# Substitutions in a minibinder against an archaeal ferritin-like protein

The starting design is a 71-residue helical minibinder that rests its first two helices against a helical face of its target, an archaeal ferritin-like diiron domain-containing protein. All structures and effects on binding described here are computed, not measured.

Target sequence: MTNNNIIEKMNLALGWELRAINMYAHYSANVKGIHRLQLSPMFNTEMTESIEHADIVRKGIVQLGGIPVTERNVHQIIHTTNYKDMLNYSLETEAKAAEVYGELLEIIERSDEQDLYDSIEQIYLAELRSIEEIRLLVDD

Starting design: QPLSPEERERRRLAFRLSRFLARDDHGLEGAAFALAVLRSLSLDTLRRLARAYDEDPEAFRFAFRELRRRA

Co-folded model of the target and the binder:
């Protein structure tokens, strides 16, 4: 029940954020057809949010005395130009990140790191909002 | 801007209760909806819901389903 457990979970979250940055950049560039007009900007927005989340998590790891990971996690980013596939993979990615952030909040709640909790909570809420919005797009 | 102690407690209770719903009632979709509803509630209401959970977790689930239906 130490900062090491918090740091470990934060690095898991950071690995997912770094992967999301690459994935959203890739889908923004590759989405084709009429839906490109709306989805390319949406993917860019998700990429930017993931950059912001990664920065918060990275700085938090350093503040706790940890070493942030420098590479995204190993889960393969699947290449596609099919927008429905992109949305489903995005939904899966956001869900994995949200699970990690939810578990992280449960751990931080039992610590003295209440400012960290507040920062991570805002990320968790953002992940939940992204999941809901992407679900609405998938469920056409 | 720092949160007041009351606002921080409100958010902690809403989060904790939403996690119980996620464990008992399935998936992140349920968690997102539950958290949105719970974060809209007053601290006094959240305290009452937390006590209801402590006394009878099934009563808590029933009460929350009624709130969801109403929304």
């Amino acid at each position: 029940m130490t900062n090491n457990n918090i740091i470990e979970k934060m690095n898991l979250a950071l690995g997912w954020e770094l992967r999301a940055i690459n994935m959203y950049a890739h889908y923004s560039a590759n989405v084709k057809g009429i839906h490109r007009l709306q989805l390319s900007p949406m993917f860019n927005t998700e990429m930017t949010e993931s950059i912001e989340h990664a920065d918060i998590v990275r700085k938090g790891i350093v503040q706790l005395g940890g070493i942030p990971v420098t590479e995204r996690n190993v889960h393969q980013i699947i290449h596609t130009t099919n927008y429905k596939d992109m949305l489903n993979y995005s939904l899966e990615t956001e869900a994995k990140a949200a699970e990690v952030y939810g578990e992280l909040l449960e751990i931080i709640e039992r610590s003295d790191e209440q400012d960290l909790y507040d920062s991570i909570e805002q990320i968790y809420l953002a992940e939940l909002r992204s999941i809901e919005e992407i679900r609405l797009l998938v469920d056409d | 801007q720092p949160l007041s102690p009351e606002e921080r407690e409100r958010r902690r209770l809403a989060f904790r209760l939403s996690r119980f719903l996620a464990r008992d009632d399935h998936g992140l979709e349920g968690a997102a909806f539950a958290l949105a509803v719970l974060r809209s509630l007053s601290l006094d209401t959240l305290r009452r819901l937390a006590r209801a959970y402590d006394e009878d977790p099934e009563a808590f689930r029933f009460a929350f389903r009624e709130l969801r239906r109403r929304a």

On binder helix 1, Arg8, Arg12 and Arg19 form salt bridges with the target's acidic Asp115, Asp118 and Glu106, while Phe15 lies against target Gly102, Leu105, Glu106 and Tyr124. On helix 2, Leu28, Ala32 and Leu35 cover a nonpolar stretch that includes target Ala95, Ala98, Leu125 and Leu128. Binder Glu29 and Arg39 pair with target Arg135 and Glu121, respectively. Each round alters the working design, the best binder so far.

Round 1. Predicted affinity following R11Q, L28A and F33Y, with the starting design as reference, decreases. The variant has no reliable placement. Binder Arg11 lies against target Glu121 and Leu28 against Ala95, Ala98 and Leu128, while Phe33 has no consistent partner. Lost charge or nonpolar bulk could matter, but the effects cannot be separated.

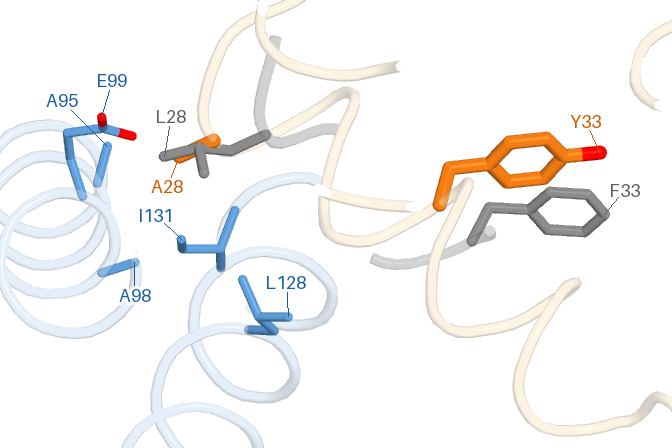
L28A and F33Y near target Ala95, Ala98 and Leu128, with old side chains gray, new ones orange and target residues blue. Each close-up shows one of several predicted models, with close polar atoms joined by dashes; the description keeps to bonds found in a majority of the models.

Round 2. Variant F15W, L35I, R39L behaves in the model as a severely compromised binder. No dependable pose emerges. Tryptophan may be too large for binder position 15, branched isoleucine may fit target Tyr124 and Leu125 differently, and Leu39 cannot keep the salt bridge to target Glu121.

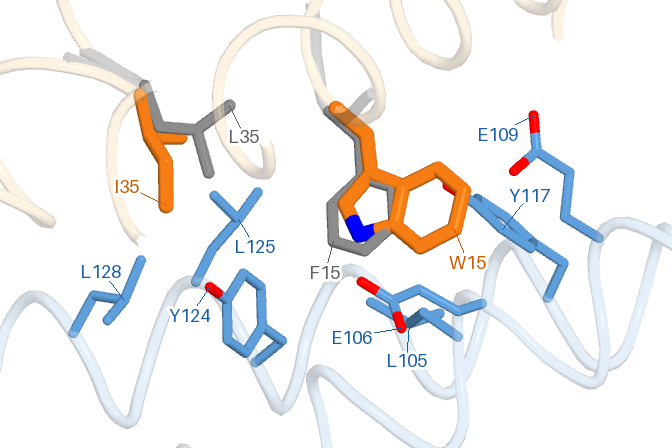
F15W and L35I, laid onto the earlier design's pose, near target Leu105, Tyr124 and Leu125.

Round 3. Adding R8H, R11H and R23E should make binding much weaker. The binder's position becomes uncertain. Short, mostly neutral histidines replace arginines facing target Asp115, Asp118 and Glu121, and Glu23 brings negative charge near target Glu106. This plausibly spoils the charge match with an acidic surface.

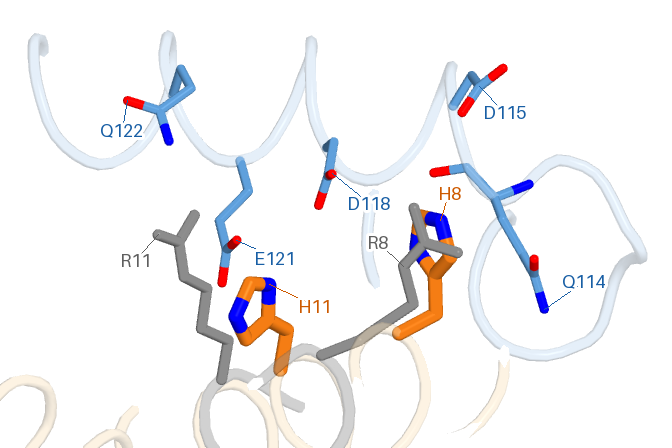
R8H and R11H near target Asp115, Asp118 and Glu121.

Round 4. F15I, L28A and R68K versus the working design: stronger predicted binding. Binder Ile15 keeps target Tyr124 but trades Gly102, Leu105 and Glu106 for Glu121 and Leu125. Ala28 retains only target Ala95, and Lys68, on helix 4, stays clear of the interface. Binder Arg11 gains a salt bridge to target Glu121 and Arg19 reaches Tyr124, although Leu35 loosens and Arg8 releases Asp115. Smaller side chains may let the helices settle more favorably. All three substitutions are carried forward.

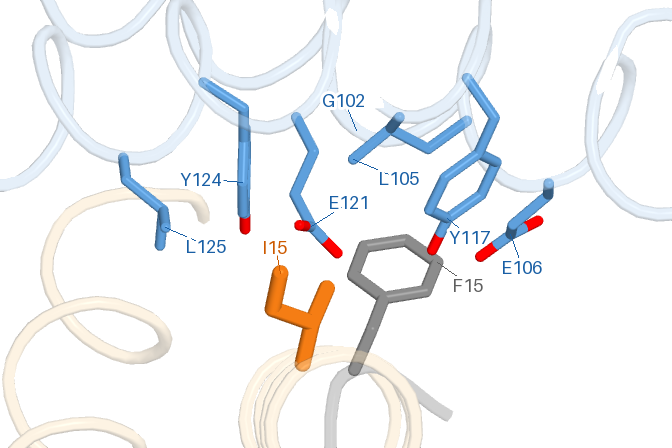
F15I near target Leu105, Glu121, Tyr124 and Leu125.

Round 5. The combination R16N, R19K and A32D, compared with the working design, is predicted to reduce affinity sharply. The complex is poorly defined. Asn16 cannot keep the salt bridge to target Glu109, and Lys19 lacks the broad guanidinium group that pairs with target Glu99 and Glu106. Asp32 puts a carboxylate against target Leu128 and Glu132, risking both buried charge and repulsion.

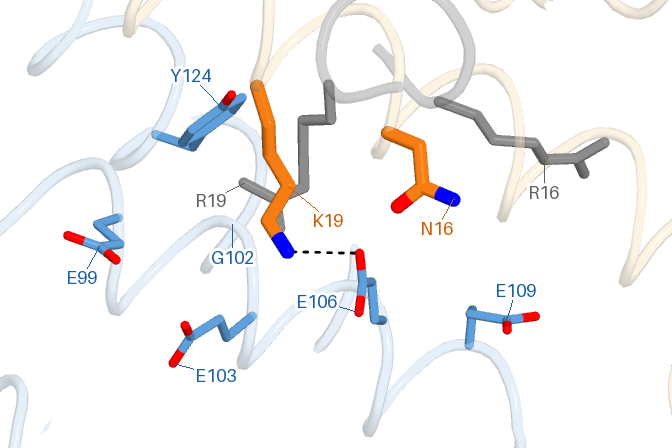
R19K and R16N near target Glu99, Glu106 and Glu109.

Round 6. Predicted affinity following R11E, R19I and E29R falls steeply. No convincing pose remains. Each substitution removes a salt bridge: Glu11 would face like-charged target Glu121, Arg29 would face target Arg135, and Ile19 offers no charge to target Glu99 or Glu106.

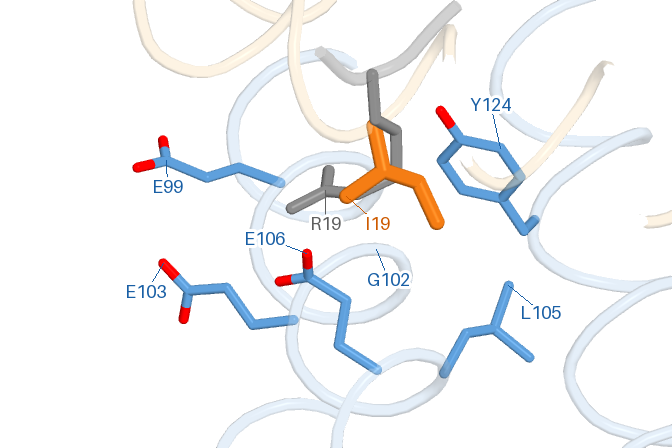
R19I near target Glu99, Glu106 and Tyr124.

Round 7. Variant R11Y, R16N, R19K is modelled as a badly compromised binder. It finds no settled position, and Tyr11 cannot form a salt bridge with target Glu121. The other two substitutions recur from round 5, so Asp32 is not needed for a large loss, and suspicion falls on the shared pair.

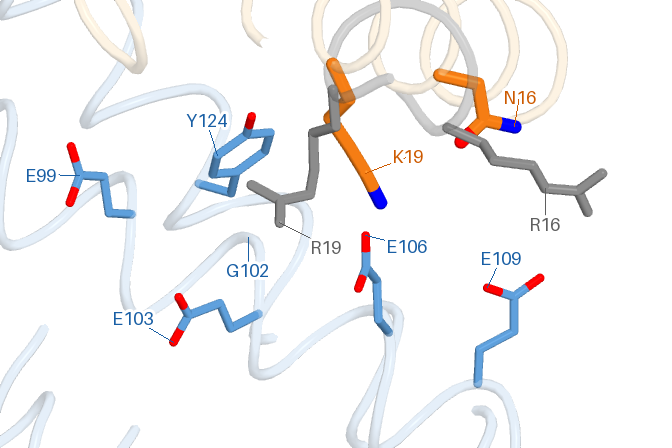
R19K and R16N near target Glu106, Glu109 and Tyr124.

Round 8. Adding R11Q, F33Y and L35Y should make binding tighter. Binder Gln11 replaces the salt bridge to target Glu121 with a hydrogen bond and still lies against Leu125. Tyr35 rests on target Leu125 and Leu128, which Leu35 only grazed, and Tyr33 brushes Glu132 and Arg135. Binder Ala28 and Ala32 gain target Ala98 and Ile131, respectively, while Glu29 loses its salt bridge. Fuller nonpolar coverage may explain the gain, and all three substitutions are kept. The working design now contains every substitution from round 1, suggesting that their effect depends on their neighbors.

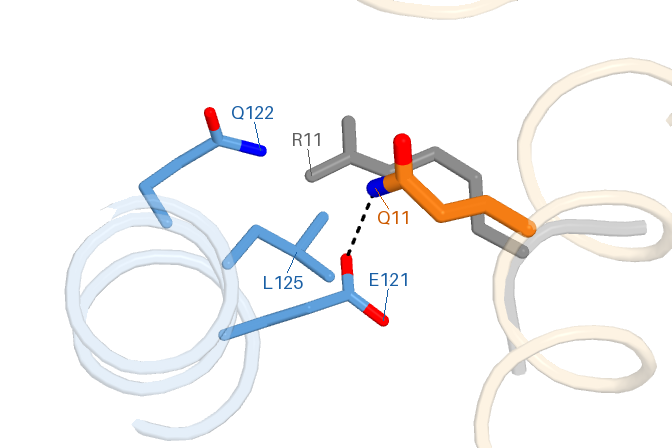
R11Q near target Glu121, Gln122 and Leu125.

Round 9. E29V, S40R and F62A versus the working design: about equivalent in predicted binding. Binder position 29 exchanges target Leu91 for Ile131, and positions 40 and 62 remain without steady partners. Binder Gln11 moves its hydrogen bond to target Gln122, while Arg12 trades Gln114 for a salt bridge to Glu121. These exchanges appear to balance, and the working design stands.

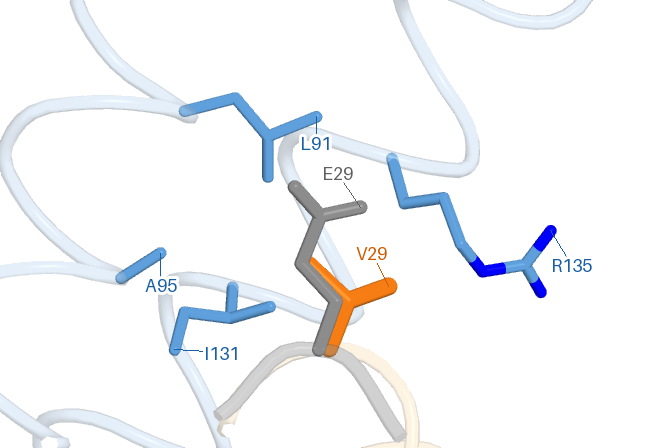
E29V near target Leu91, Ile131 and Arg135.

Round 10. The set Q11E, R19E and R39I is predicted to reduce affinity greatly. The variant cannot be placed with confidence. Binder Arg39 no longer has a regular partner, so the likelier cause is the new carboxylates, which would face target Glu121 and Glu106 where a hydrogen bond and a salt bridge stood.

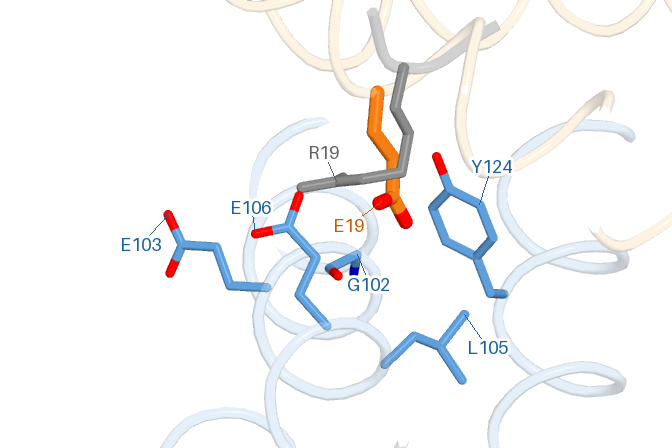
R19E near target Glu103, Glu106 and Tyr124.

Round 11. Predicted affinity following Q11A, I15W and A32L drops sharply. The pose is unresolved. Ala11 cannot supply the side-chain hydrogen bond to target Glu121. Trp15 adds bulk against target Tyr124 and Leu125, as Leu32 does against Leu128 and Ile131, possibly holding the helices away from the surface.

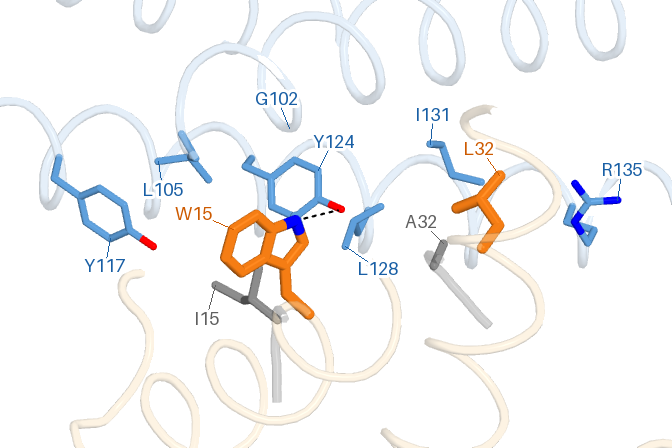
I15W and A32L near target Tyr124, Leu128 and Ile131.

Round 12. Variant R8G, R12W, R39W behaves computationally as a heavily compromised binder. No trustworthy placement is found. The substitutions at binder positions 8 and 12 remove the salt bridges to target Asp118, along with the arginine that hydrogen-bonds to Gln114. This probably unfastens the start of helix 1, which glycine may also destabilize.

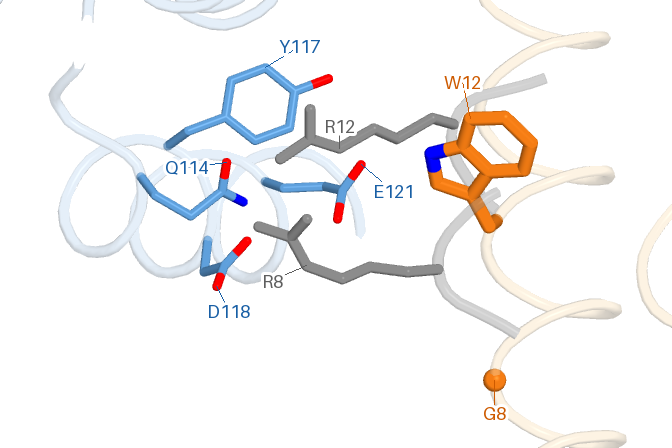
R12W and R8G near target Gln114, Tyr117 and Asp118.

Round 13. Adding Y35R and F64Y should make binding far weaker. The interface becomes indeterminate. Arg35 replaces an aromatic ring with a charged group over target Leu125 and Leu128, a likely mismatch. Binder position 64 has no steady target contact, although an effect on the fold is possible.

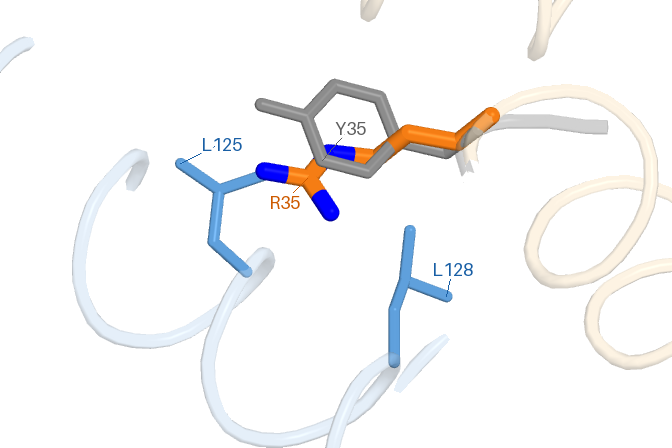
Y35R near target Leu125 and Leu128.

Round 14. R12M and I15R versus the working design: much weaker predicted binding. The binder shifts. Met12 loses target Gln114, Tyr117 and Asp118, Arg15 keeps only Leu125, and binder Gln11 lets go of Glu121. Binder Arg39 ends up near like-charged target Arg129. Moving the charge from an acidic partner to a largely nonpolar patch appears to unseat helix 1.

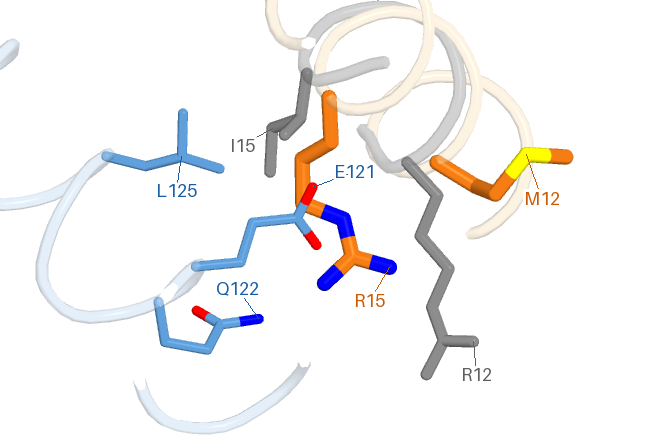
I15R and R12M near target Glu121, Gln122 and Leu125, with the old binder laid onto the new pose.

Round 15. The pair A22G and A36S is predicted to enhance affinity. Neither alanine has a steady target contact; Gly22 gains none, and Ser36 only skims target Glu132. Elsewhere, binder Arg19 adds packing against target Glu106, and Ala28 gains a backbone hydrogen bond with Glu99. The benefit may be indirect, through a small adjustment in seating. Both substitutions are carried forward.

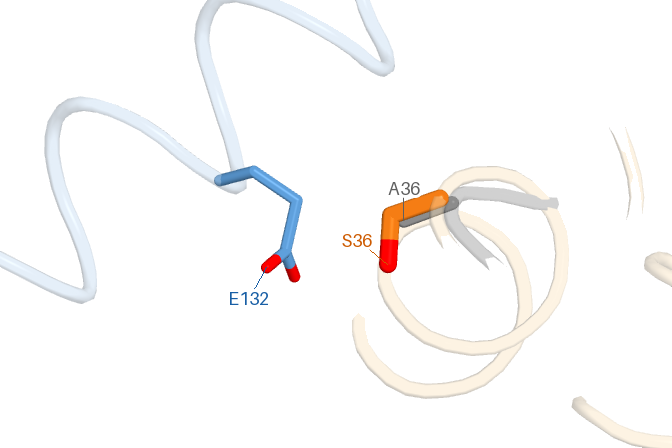
A36S near target Glu132.

Round 16. Predicted affinity following R19F, G27K and Y33K decreases greatly. Binder Phe19 touches target Gly102 and Glu103 but loses Tyr124 and the Glu106 salt bridge. Lys27, in a loop, grazes target Glu99 as glycine did. Lys33 keeps a backbone hydrogen bond with target Glu132 but sits near Arg135. Lost attraction and added repulsion may both contribute.

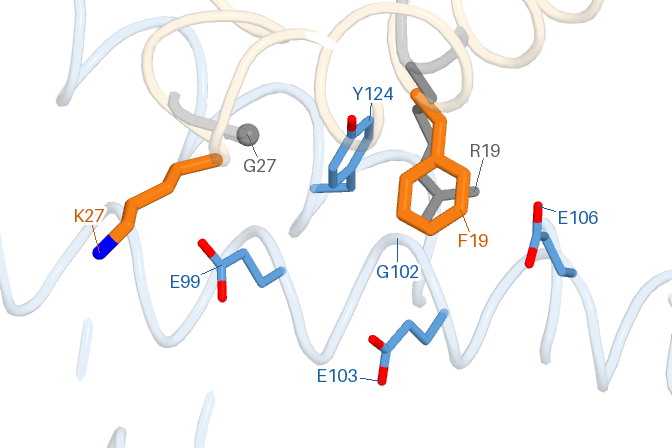
R19F and G27K near target Glu99, Gly102, Glu103 and Glu106.

Round 17. Variant I15M, A32Q is modelled as a severely compromised binder. Both new side chains keep their predecessors' target partners. Binder Arg19 loses some packing on target Glu106, while Arg12 and Glu29 gain salt bridges. The contacts do not explain so large a decline.

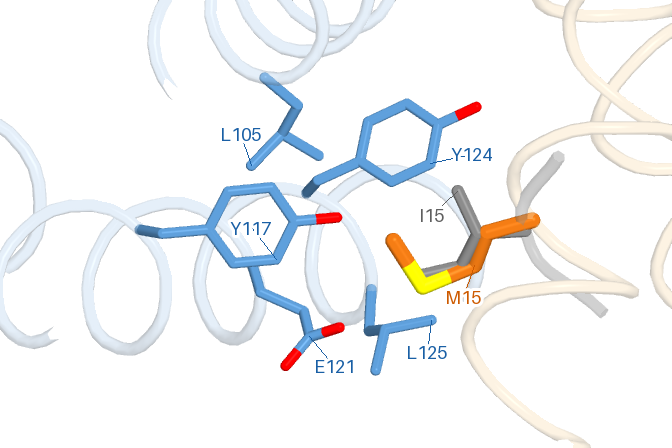
I15M near target Glu121, Tyr124 and Leu125.

The best design is that of round 15, carrying R11Q, F15I, A22G, L28A, F33Y, L35Y, A36S and R68K. It is predicted to bind far better than the starting design, with a confidently modelled interface.

Final design: QPLSPEERERQRLAIRLSRFLGRDDHGAEGAAYAYSVLRSLSLDTLRRLARAYDEDPEAFRFAFRELKRRA

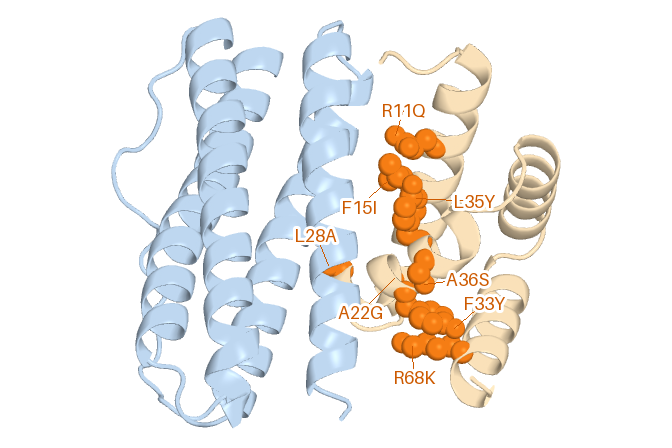
The final complex, with the target pale blue, the binder pale orange and side chains that differ from the start as orange spheres.

Because substitutions always come in groups, preferences at single positions are inferences. The predictions favor arginines on binder helix 1 facing the target's acidic residues: Arg8 and Arg12 at Asp118, and Arg19 and Arg23 at Glu106. Every variant replacing one of them fares far worse, even with lysine at position 19. Between them, a neutral hydrogen-bonding Gln11 suits target Glu121, and a compact nonpolar Ile15 suits Tyr124 and Leu125.

On binder helix 2, the predictions favor small side chains, with Ala28 against target Ala95 and Ala98, and Ala32 against Leu128 and Ile131. An aromatic Tyr35 covers target Leu125 and Leu128, while position 29 tolerates glutamate or valine. They disfavor acidic residues at binder positions 11 and 19, arginine at 15 or 35, tryptophan or methionine at 15, and the larger replacements tried for Ala32.